# Reading an antibody interface with a DUF2795 protein

The starting design was an antibody Fv, a heavy chain (HC) paired with a light chain (LC), set against a DUF2795 domain-containing protein from Actinomycetes. Every structure and outcome here is a computer prediction, untested in the lab.

Target sequence: MIASWTSVQPFPHVRVELSIVTVTRIEIADAVEDAFDAPPASKEDLLAWATANSARVEVLETLGRLPDTSFRSLRELWAHLSGVPVGD

Starting design: VH: QVQLKESGPGLVAPSQSLSITCTVSGFSLTKYDVHWVRQPPGKGLEWLGMMWEGGDESYNSALKSRLSISKDNSKSQVFLKMNSLQTDDTAMYYCASFRRELTLSFKYWGQGTSVTVSS VL: DIVMTQSPSSLAMSVGQKVTMNCKSSQSLLDSDDDDIEDAWYQQKPGQSPKLLIYFASIPRSGVPDRFIGSGSGTDFTLTISSVEAEDLADYFCQQSSFDSSTFGGGTKVEIK

Predicted structure:
Amino acid sequence: MIASWTSVQPFPHVRVELSIVTVTRIEIADAVEDAFDAPPASKEDLLAWATANSARVEVLETLGRLPDTSFRSLRELWAHLSGVPVGD
Amino acid sequence: QVQLKESGPGLVAPSQSLSITCTVSGFSLTKYDVHWVRQPPGKGLEWLGMMWEGGDESYNSALKSRLSISKDNSKSQVFLKMNSLQTDDTAMYYCASFRRELTLSFKYWGQGTSVTVSS
Amino acid sequence: DIVMTQSPSSLAMSVGQKVTMNCKSSQSLLDSDDDDIEDAWYQQKPGQSPKLLIYFASIPRSGVPDRFIGSGSGTDFTLTISSVEAEDLADYFCQQSSFDSSTFGGGTKVEIK
Repeated sequence: MIASWTSVQPFPHVRVELSIVTVTRIEIADAVEDAFDAPPASKEDLLAWATANSARVEVLETLGRLPDTSFRSLRELWAHLSGVPVGD
Repeated sequence: QVQLKESGPGLVAPSQSLSITCTVSGFSLTKYDVHWVRQPPGKGLEWLGMMWEGGDESYNSALKSRLSISKDNSKSQVFLKMNSLQTDDTAMYYCASFRRELTLSFKYWGQGTSVTVSS
Repeated sequence: DIVMTQSPSSLAMSVGQKVTMNCKSSQSLLDSDDDDIEDAWYQQKPGQSPKLLIYFASIPRSGVPDRFIGSGSGTDFTLTISSVEAEDLADYFCQQSSFDSSTFGGGTKVEIK
């Protein structure tokens, strides 16, 4: 005897509400500012400092958008990270 | 929580000097620039000058001969001095701040302190 | 000398109308990258300190309602309130900044009629 395939009603629509923690320039600065104690800082230096400071993956992904070059200051990053808000 | 608070004399006689203190909390003066802005009654905002996070100063060129800005990082205080006051220096005086590595706009403002120059 | 010319000096609008105000700088203060346009807009309600609304010409500060829209580049900048509300009664100031100086526009007084 084939068992009935009567299933439970479809689960309610579960919307995973993204915890929208937008990456901000404050957050990036706090993750990498120590790299500029001895400028210039390469993209690799910035990623290493952010990793050492336990920056979340979204910060590391944002830093990954930078060109493979060296930067003289934090302020030089923002031209490459347009659309990243300053933050609160 | 970030706060800025201006403290000044309230009333000053003409030809005297003005001294105002901006006391900050919630950030370090070694990371944040502090600006002075004034507003005469019923009028617009006038930028006076700034104290850089590194300890340098910049001034409004029209007022530079009368202005001096200094700071004490350990006390979290920035000081404005203005000499040779006249009645048209009557205004609300604000300090404002942020981090110039992030933007040159002023995210944080004090409540202001009123200065009246009157004989 | 950088002069910020703001217009109009005042306007009166009914609730729900579009408000537009403009600033023109006497010269461009662009740094080497156009993404760092240092134009800002401030709201000042009666008896209060100025409050930053818009920075980088077009980016709203966190918590600023969507009806506030900044635009422009070079020397010409605009603040628009797409549908004005009673609580938007204030003076509005544009600001252009360089590393060692700053200049405010003369202001626009927005009244609700």

Residues are numbered sequentially along each chain, not by an antibody convention. The HC CDR3 loop lay across a helical face of the target, with HC Leu102 against the target's Arg25, Ile26, Trp78 and Val86. HC Lys31 and Arg99 paired with an acidic patch formed by target Asp30 and Glu33, and HC Lys107 reached target Asp88. The LC brought an aspartate-rich CDR1 toward target Arg75 and Ala79, and Tyr55 to target Val86.

## The CDR3 tip and the neighboring acidic loop

The first trial was HC L102P, and the variant's predicted grip on the target was looser than before. Leucine had nestled among target Ile26, Trp78, Val86 and the stalk of Arg25. With proline, no reliable pose emerged. Its short ring constrains the backbone and probably could not fill the same space.

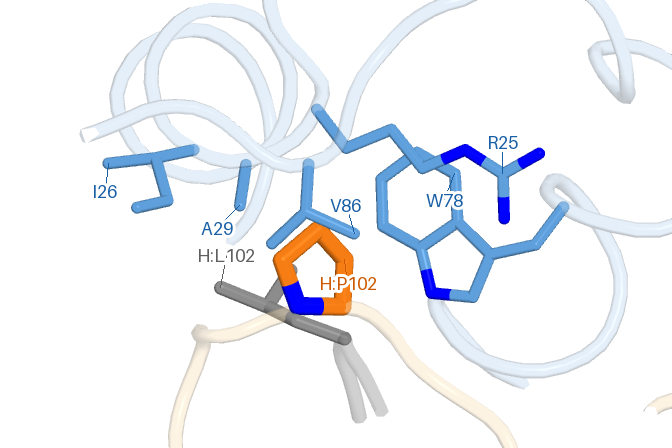
HC L102P near target Ile26, Trp78 and Val86, with the old side chain gray, the new one orange and target residues blue. Here and below, any dashes link polar atoms that lie close in one sampled model; the text goes by what most predictions agree on, which may be fewer bonds.

Taken on its own, LC D36E appeared binding-neutral in the prediction. Asp36, in CDR1, had only grazed target Arg75. The longer glutamate formed a salt bridge with target Arg25 and rested on Trp78 and Ala79, yet these contacts brought no clear benefit. The starting design remained the running best.

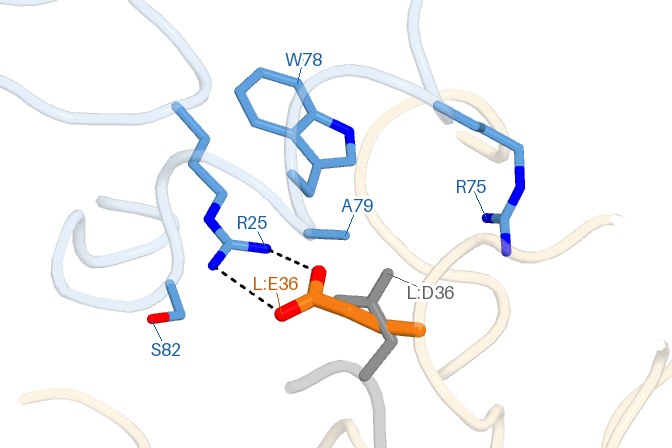
LC D36E with target Arg25, Arg75, Trp78 and Ala79.

HC R100K+L102G+K107A left the Fv a weaker predicted binder. The original residues had supplied a backbone hydrogen bond to target Arg75, the leucine's packing and a salt bridge to target Asp88, respectively. The variant could not be placed with confidence. Stripping side chains at 102 and 107 plausibly hurt, but the changes could not be judged separately.

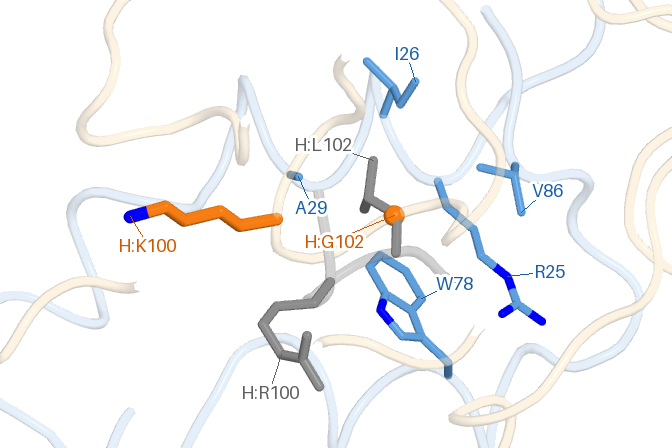
HC L102G and R100K with target Arg25, Ile26, Trp78 and Val86.

With HC L102W + LC D35E+D36E, the computed grip was looser than the running best's, and the pose was uncertain. LC Asp35 had made no lasting contact, and D36E alone had been neutral. Suspicion therefore fell on the tryptophan, perhaps too bulky for the leucine's site, although it was never tested alone.

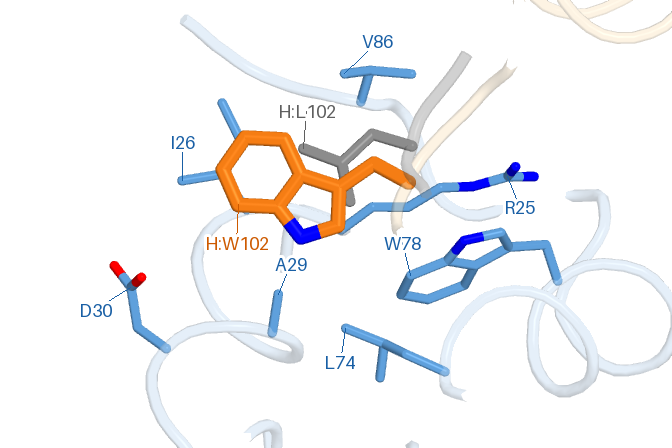
HC L102W among target Ile26, Ala29, Leu74, Trp78 and Val86.

LC D33S appeared to be neutral for predicted binding. Asp33 had leaned on target Ala79, whereas serine held no consistent contact. Elsewhere, HC Glu101 came near the like charge of target Glu33. Neither shift seemed to matter much overall.

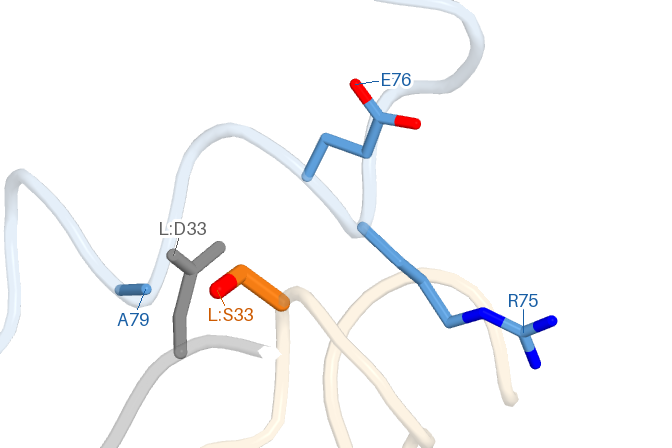
LC D33S near target Arg75, Glu76 and Ala79, with the old binder overlaid on the new pose.

LC D33W left an equally good binder, by prediction. The tryptophan gave up the contact with target Ala79 and merely brushed Arg75. Since small and large replacements were both tolerated, this position probably contributed little in the starting design.

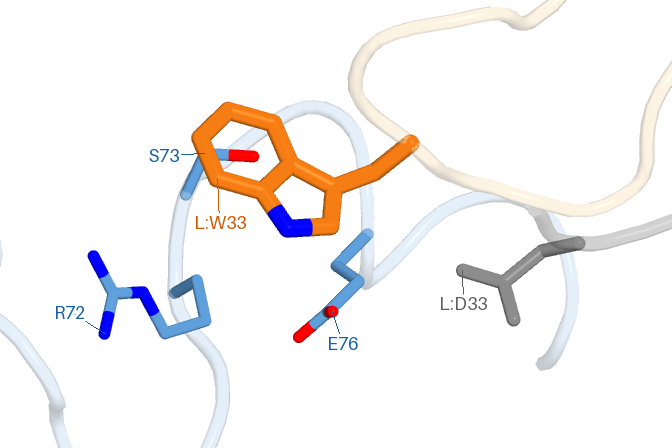
LC D33W near target Arg72, Ser73 and Glu76, with the old binder overlaid on the new pose.

The LC D36K variant's modelled grip was no tighter or looser than before. Lysine reversed the charge of a residue that had scarcely reached target Arg75. The pose was unreliable, however, so this was weak evidence that the site accepted a positive charge.

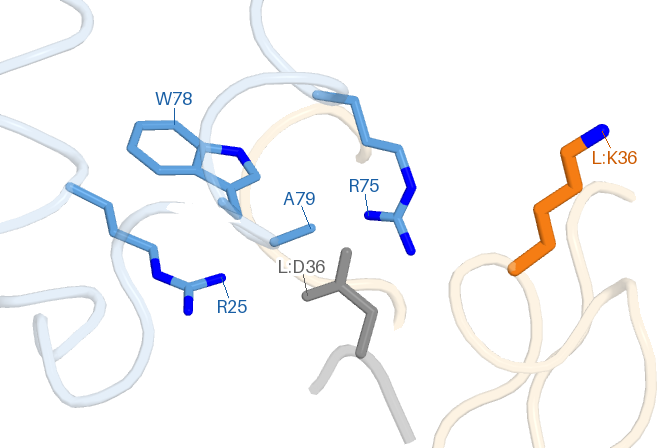
LC D36K near target Arg25, Arg75 and Trp78, with the variant overlaid on the earlier pose.

By itself, HC L102K appeared to disfavor predicted binding, and it yielded no trustworthy pose. Lysine would have brought a positive charge into a largely nonpolar site beside target Arg25. Together with the proline, glycine and tryptophan variants, this suggested a need for a medium-sized hydrophobic side chain.

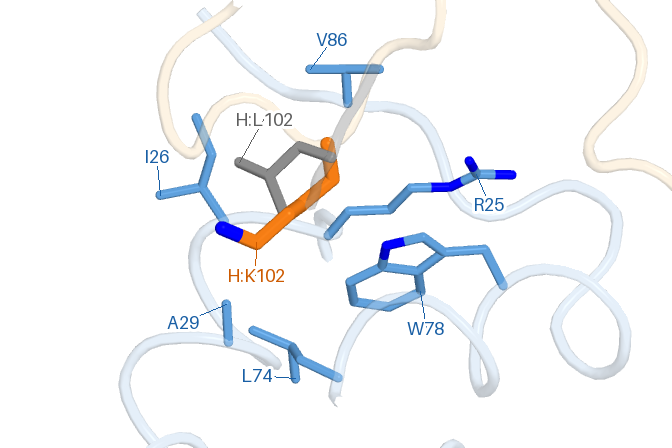
HC L102K with target Arg25, Ile26, Leu74, Trp78 and Val86.

## Around the target's Arg75 and Trp78

LC D34S made the Fv a far stronger predicted binder and became the running best. Asp34 had lacked a stable contact. Serine hydrogen-bonded to target Arg75, sat against Trp78 and made a backbone-to-backbone hydrogen bond with Ala79. LC Asp35 also settled onto target Ala79, while LC Phe99 left Arg75 and LC Asp33 approached the like-charged target Glu76. A small, uncharged residue probably let this crowded acidic loop lie closer to the helix.

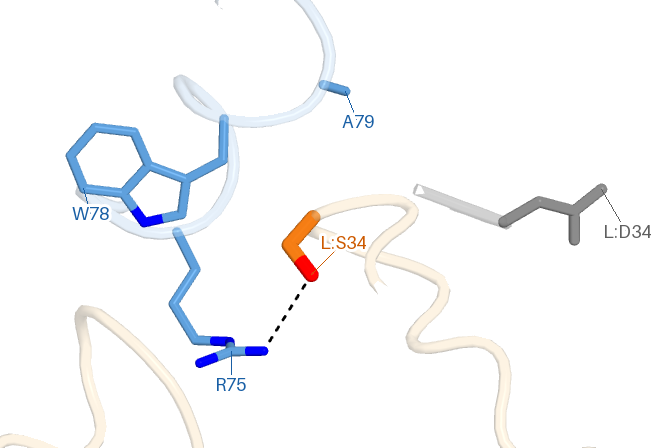
LC D34S with target Arg75, Trp78 and Ala79, with the old binder overlaid on the new pose.

Added to that design, LC D31Y gave a much looser predicted grip. Asp31 had formed a salt bridge with target Arg75 in the running best, and tyrosine found no lasting contact. Backbone hydrogen bonds from LC Ser34 to target Ala79 and from HC Leu102 to target Arg25 also vanished. The charge pair may have steadied the surrounding interface.

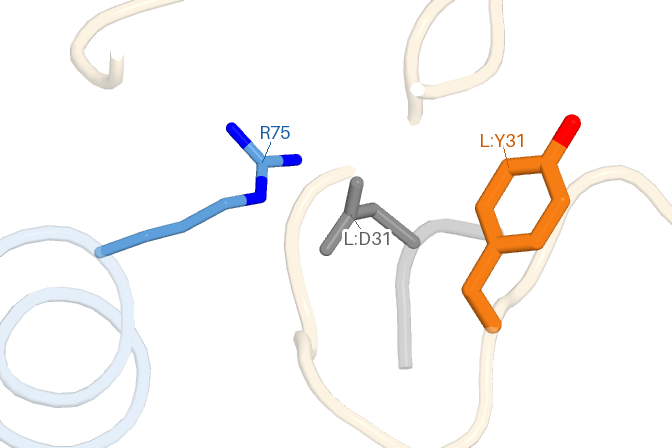
LC D31Y beside target Arg75.

Tried on the Ser34 design, LC D36E again appeared neutral for computed binding. Asp36 now already paired with target Arg25, and glutamate kept that salt bridge. Some other contacts lapsed, including LC Phe56 against the same arginine, without a clear cost. Either acid seemed to serve.

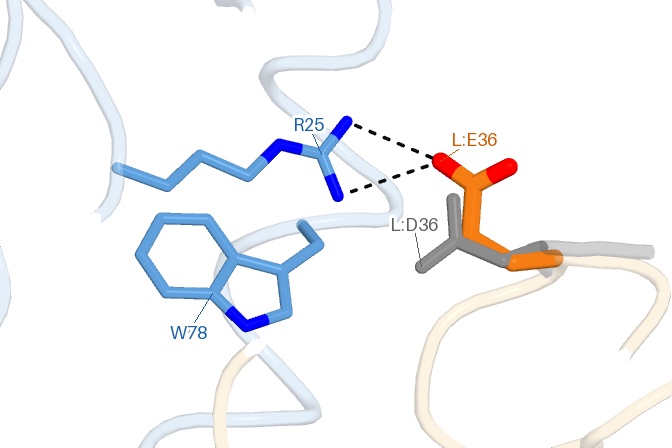
LC D36E with target Arg25 and Trp78.

HC E101P left a far weaker predicted binder, with no dependable pose. Glu101 had lain against target Leu74 and Arg75, hydrogen-bonded to the Arg75 backbone and used its own backbone to bond with Trp78. Proline lacks both a polar side chain and a backbone NH, so it likely disrupted that close fit.

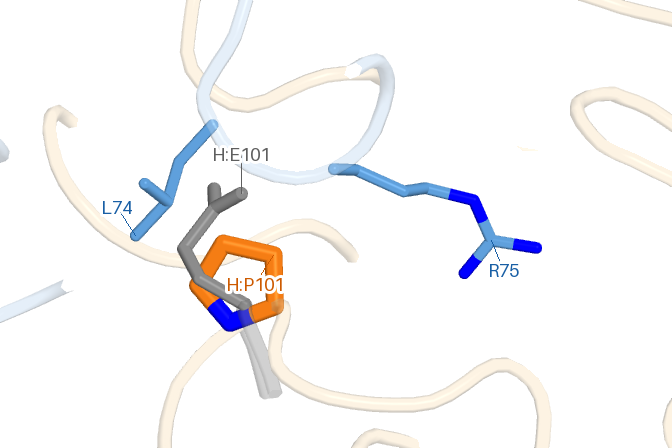
HC E101P with target Leu74 and Arg75.

For HC E101R + LC D31Y+D36E, the predicted grip was also far looser, and the binder's placement was uncertain. The variant replaced two acids near target Arg75, one with a positive charge. D31Y had been very damaging alone, though, so the arginine's share of the loss was unknown.

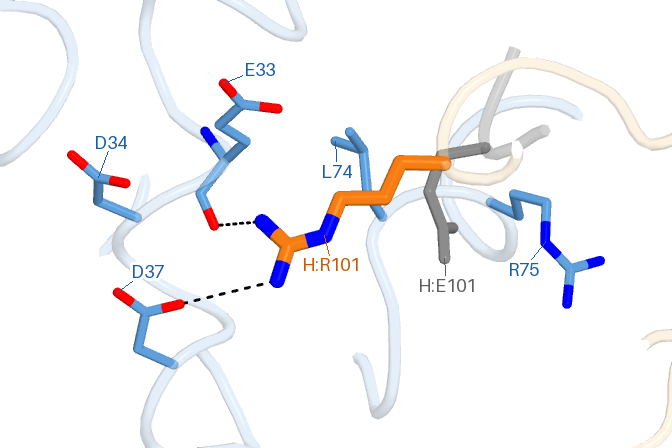
HC E101R with target Glu33, Asp34, Asp37, Leu74 and Arg75.

## The target's C-terminal loop and the rim of the site

Taken alone, HC K107F appeared to favor predicted binding, and it joined Ser34 in the running best. Lys107 had touched target Asp88 and hydrogen-bonded to the Gly87 backbone. Phenylalanine instead covered target Val86, while LC Arg61 formed a salt bridge with Asp88 and HC Leu102 gained contact with target Ala29. HC Phe98 drew away from target Ile26 and Val86, and HC Arg100 lost its backbone bond to target Arg75. The trade plausibly worked because the ring suited the nonpolar valine and another residue handled the charge.

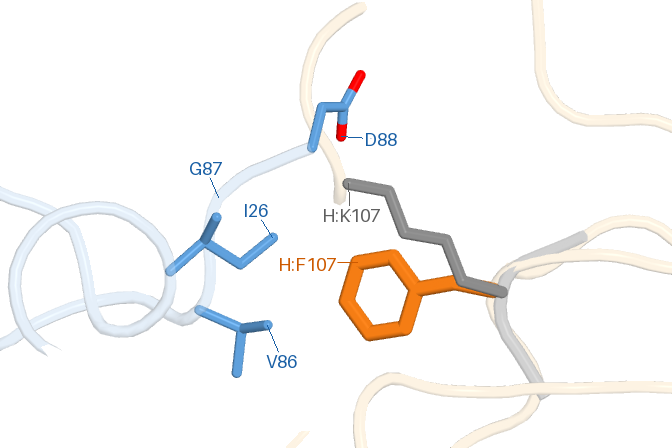
HC K107F with target Ile26, Val86, Gly87 and Asp88.

LC D35Y left the binder about as good as before in the prediction and was not kept. Asp35 had been just grazing target Ala79, and tyrosine lay against Arg75 instead. Aromatic rings can pair well with arginine, but this contact earned no evident advantage.

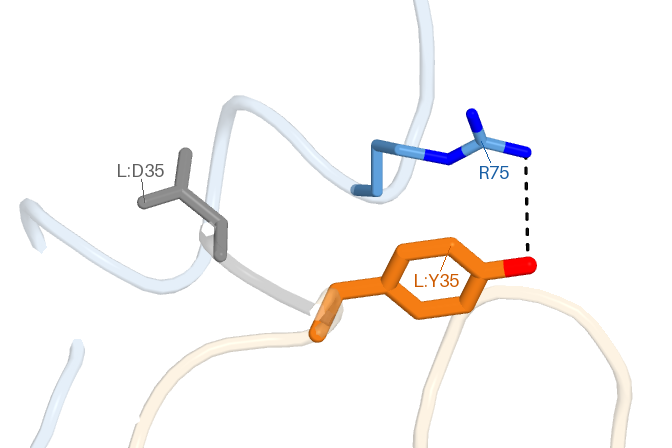
LC D35Y beside target Arg75, with the old binder overlaid on the new pose.

The LC Y55L variant's modelled grip was far looser. Tyr55, a framework residue, had both pressed against target Val86 and hydrogen-bonded to its backbone. Leucine hardly reached the valine and had no hydroxyl to offer. Restored contacts from HC Arg100 and LC Glu38 to target Arg75 did not compensate, suggesting that tyrosine was an important anchor.

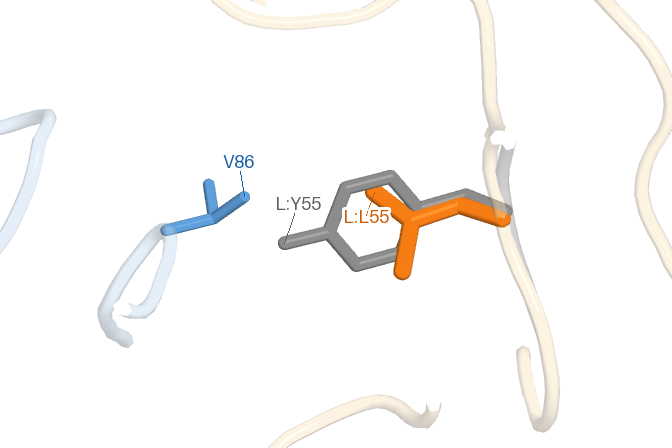
LC Y55L beside target Val86, with the old binder overlaid on the new pose.

Taken together, HC L104G + LC D39L+F99L appeared to favor predicted binding, and all three were carried forward. None of the old residues had a persistent target contact in the running best. Of the new ones, only LC Leu99, in CDR3, made one, against target Arg75. LC Ser34 also recovered its contacts with target Trp78 and Ala79. The loops may have settled better, but no single change could be credited.

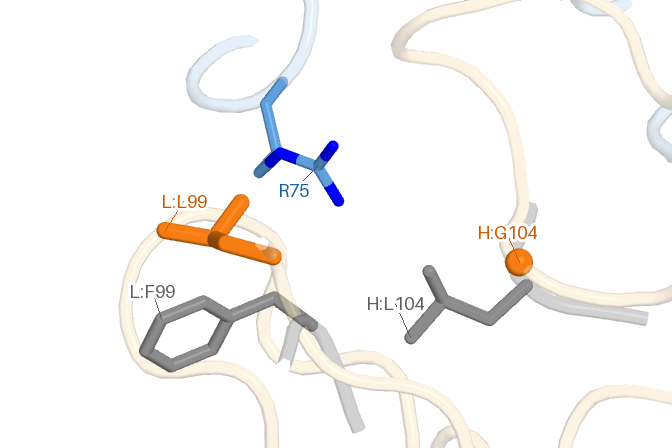
LC F99L and HC L104G with target Arg75.

HC F107I + LC Y55F+R61P left the Fv a much weaker predicted binder, in a different pose. HC Ile107 lost the contact with target Val86. LC Phe55, lacking the hydroxyl, lost the backbone hydrogen bond and only skimmed that valine. LC Pro61 could not pair with target Asp88. All three changes loosened contacts with the same loop, and their individual costs were unresolved.

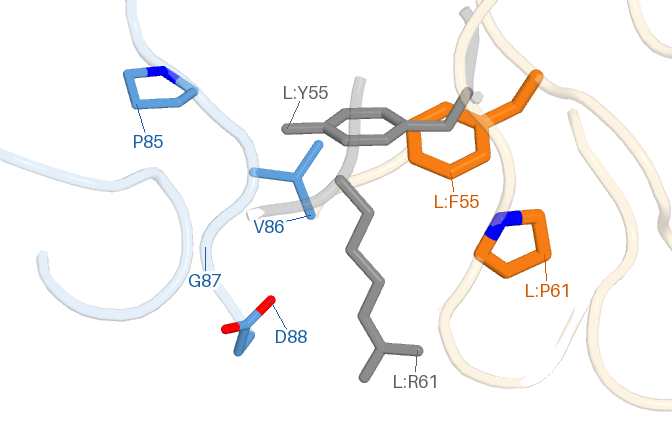
LC Y55F and R61P with target Pro85, Val86, Gly87 and Asp88.

## What this target wants from a binder

The best design overall carried HC L104G+K107F and LC D34S+D39L+F99L. It was predicted to bind far better than the starting design, with a confidently modelled interface.

Final design: VH: QVQLKESGPGLVAPSQSLSITCTVSGFSLTKYDVHWVRQPPGKGLEWLGMMWEGGDESYNSALKSRLSISKDNSKSQVFLKMNSLQTDDTAMYYCASFRRELTGSFFYWGQGTSVTVSS VL: DIVMTQSPSSLAMSVGQKVTMNCKSSQSLLDSDSDDIELAWYQQKPGQSPKLLIYFASIPRSGVPDRFIGSGSGTDFTLTISSVEAEDLADYFCQQSSLDSSTFGGGTKVEIK

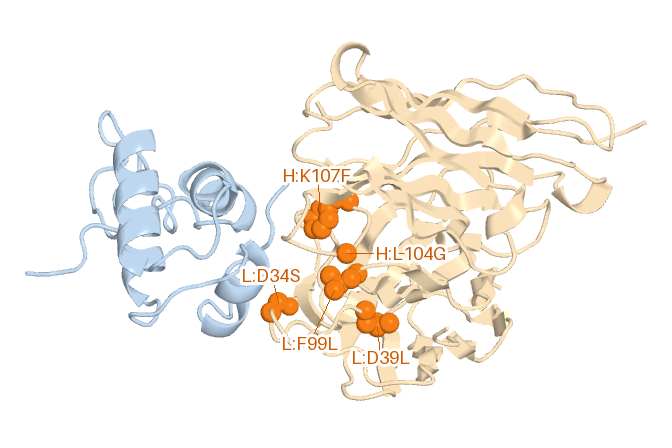
The final complex, with the target pale blue, the binder pale orange and side chains that differ from the start as orange spheres.

The predictions favored a medium-sized hydrophobe, leucine at HC 102, against target Arg25, Ile26, Ala29 and Trp78. Beside it, they favored glutamate at HC 101 and aspartate at LC 31, both paired with target Arg75 in the final model. A small, neutral serine at LC 34, lying against target Trp78 and Ala79, gave the largest predicted gain.

At target Val86, the predictions favored aromatic cover from HC Phe107 and LC Tyr55, with the tyrosine also bonding to the backbone. Further salt bridges ringed the site: HC Arg99 with target Asp30 and Glu33, HC Lys31 with target Glu33, and LC Arg61 with target Asp88. These were less well tested, since the two HC residues were never varied and Arg61 was never varied alone.

The changes to avoid, by these predictions, were proline at HC 101 or 102, lysine and probably very small or bulky residues at HC 102, and loss of the LC 31 acid or the LC 55 tyrosine. LC positions 33, 35 and 36 were more forgiving, but new contacts there brought no clear predicted gain.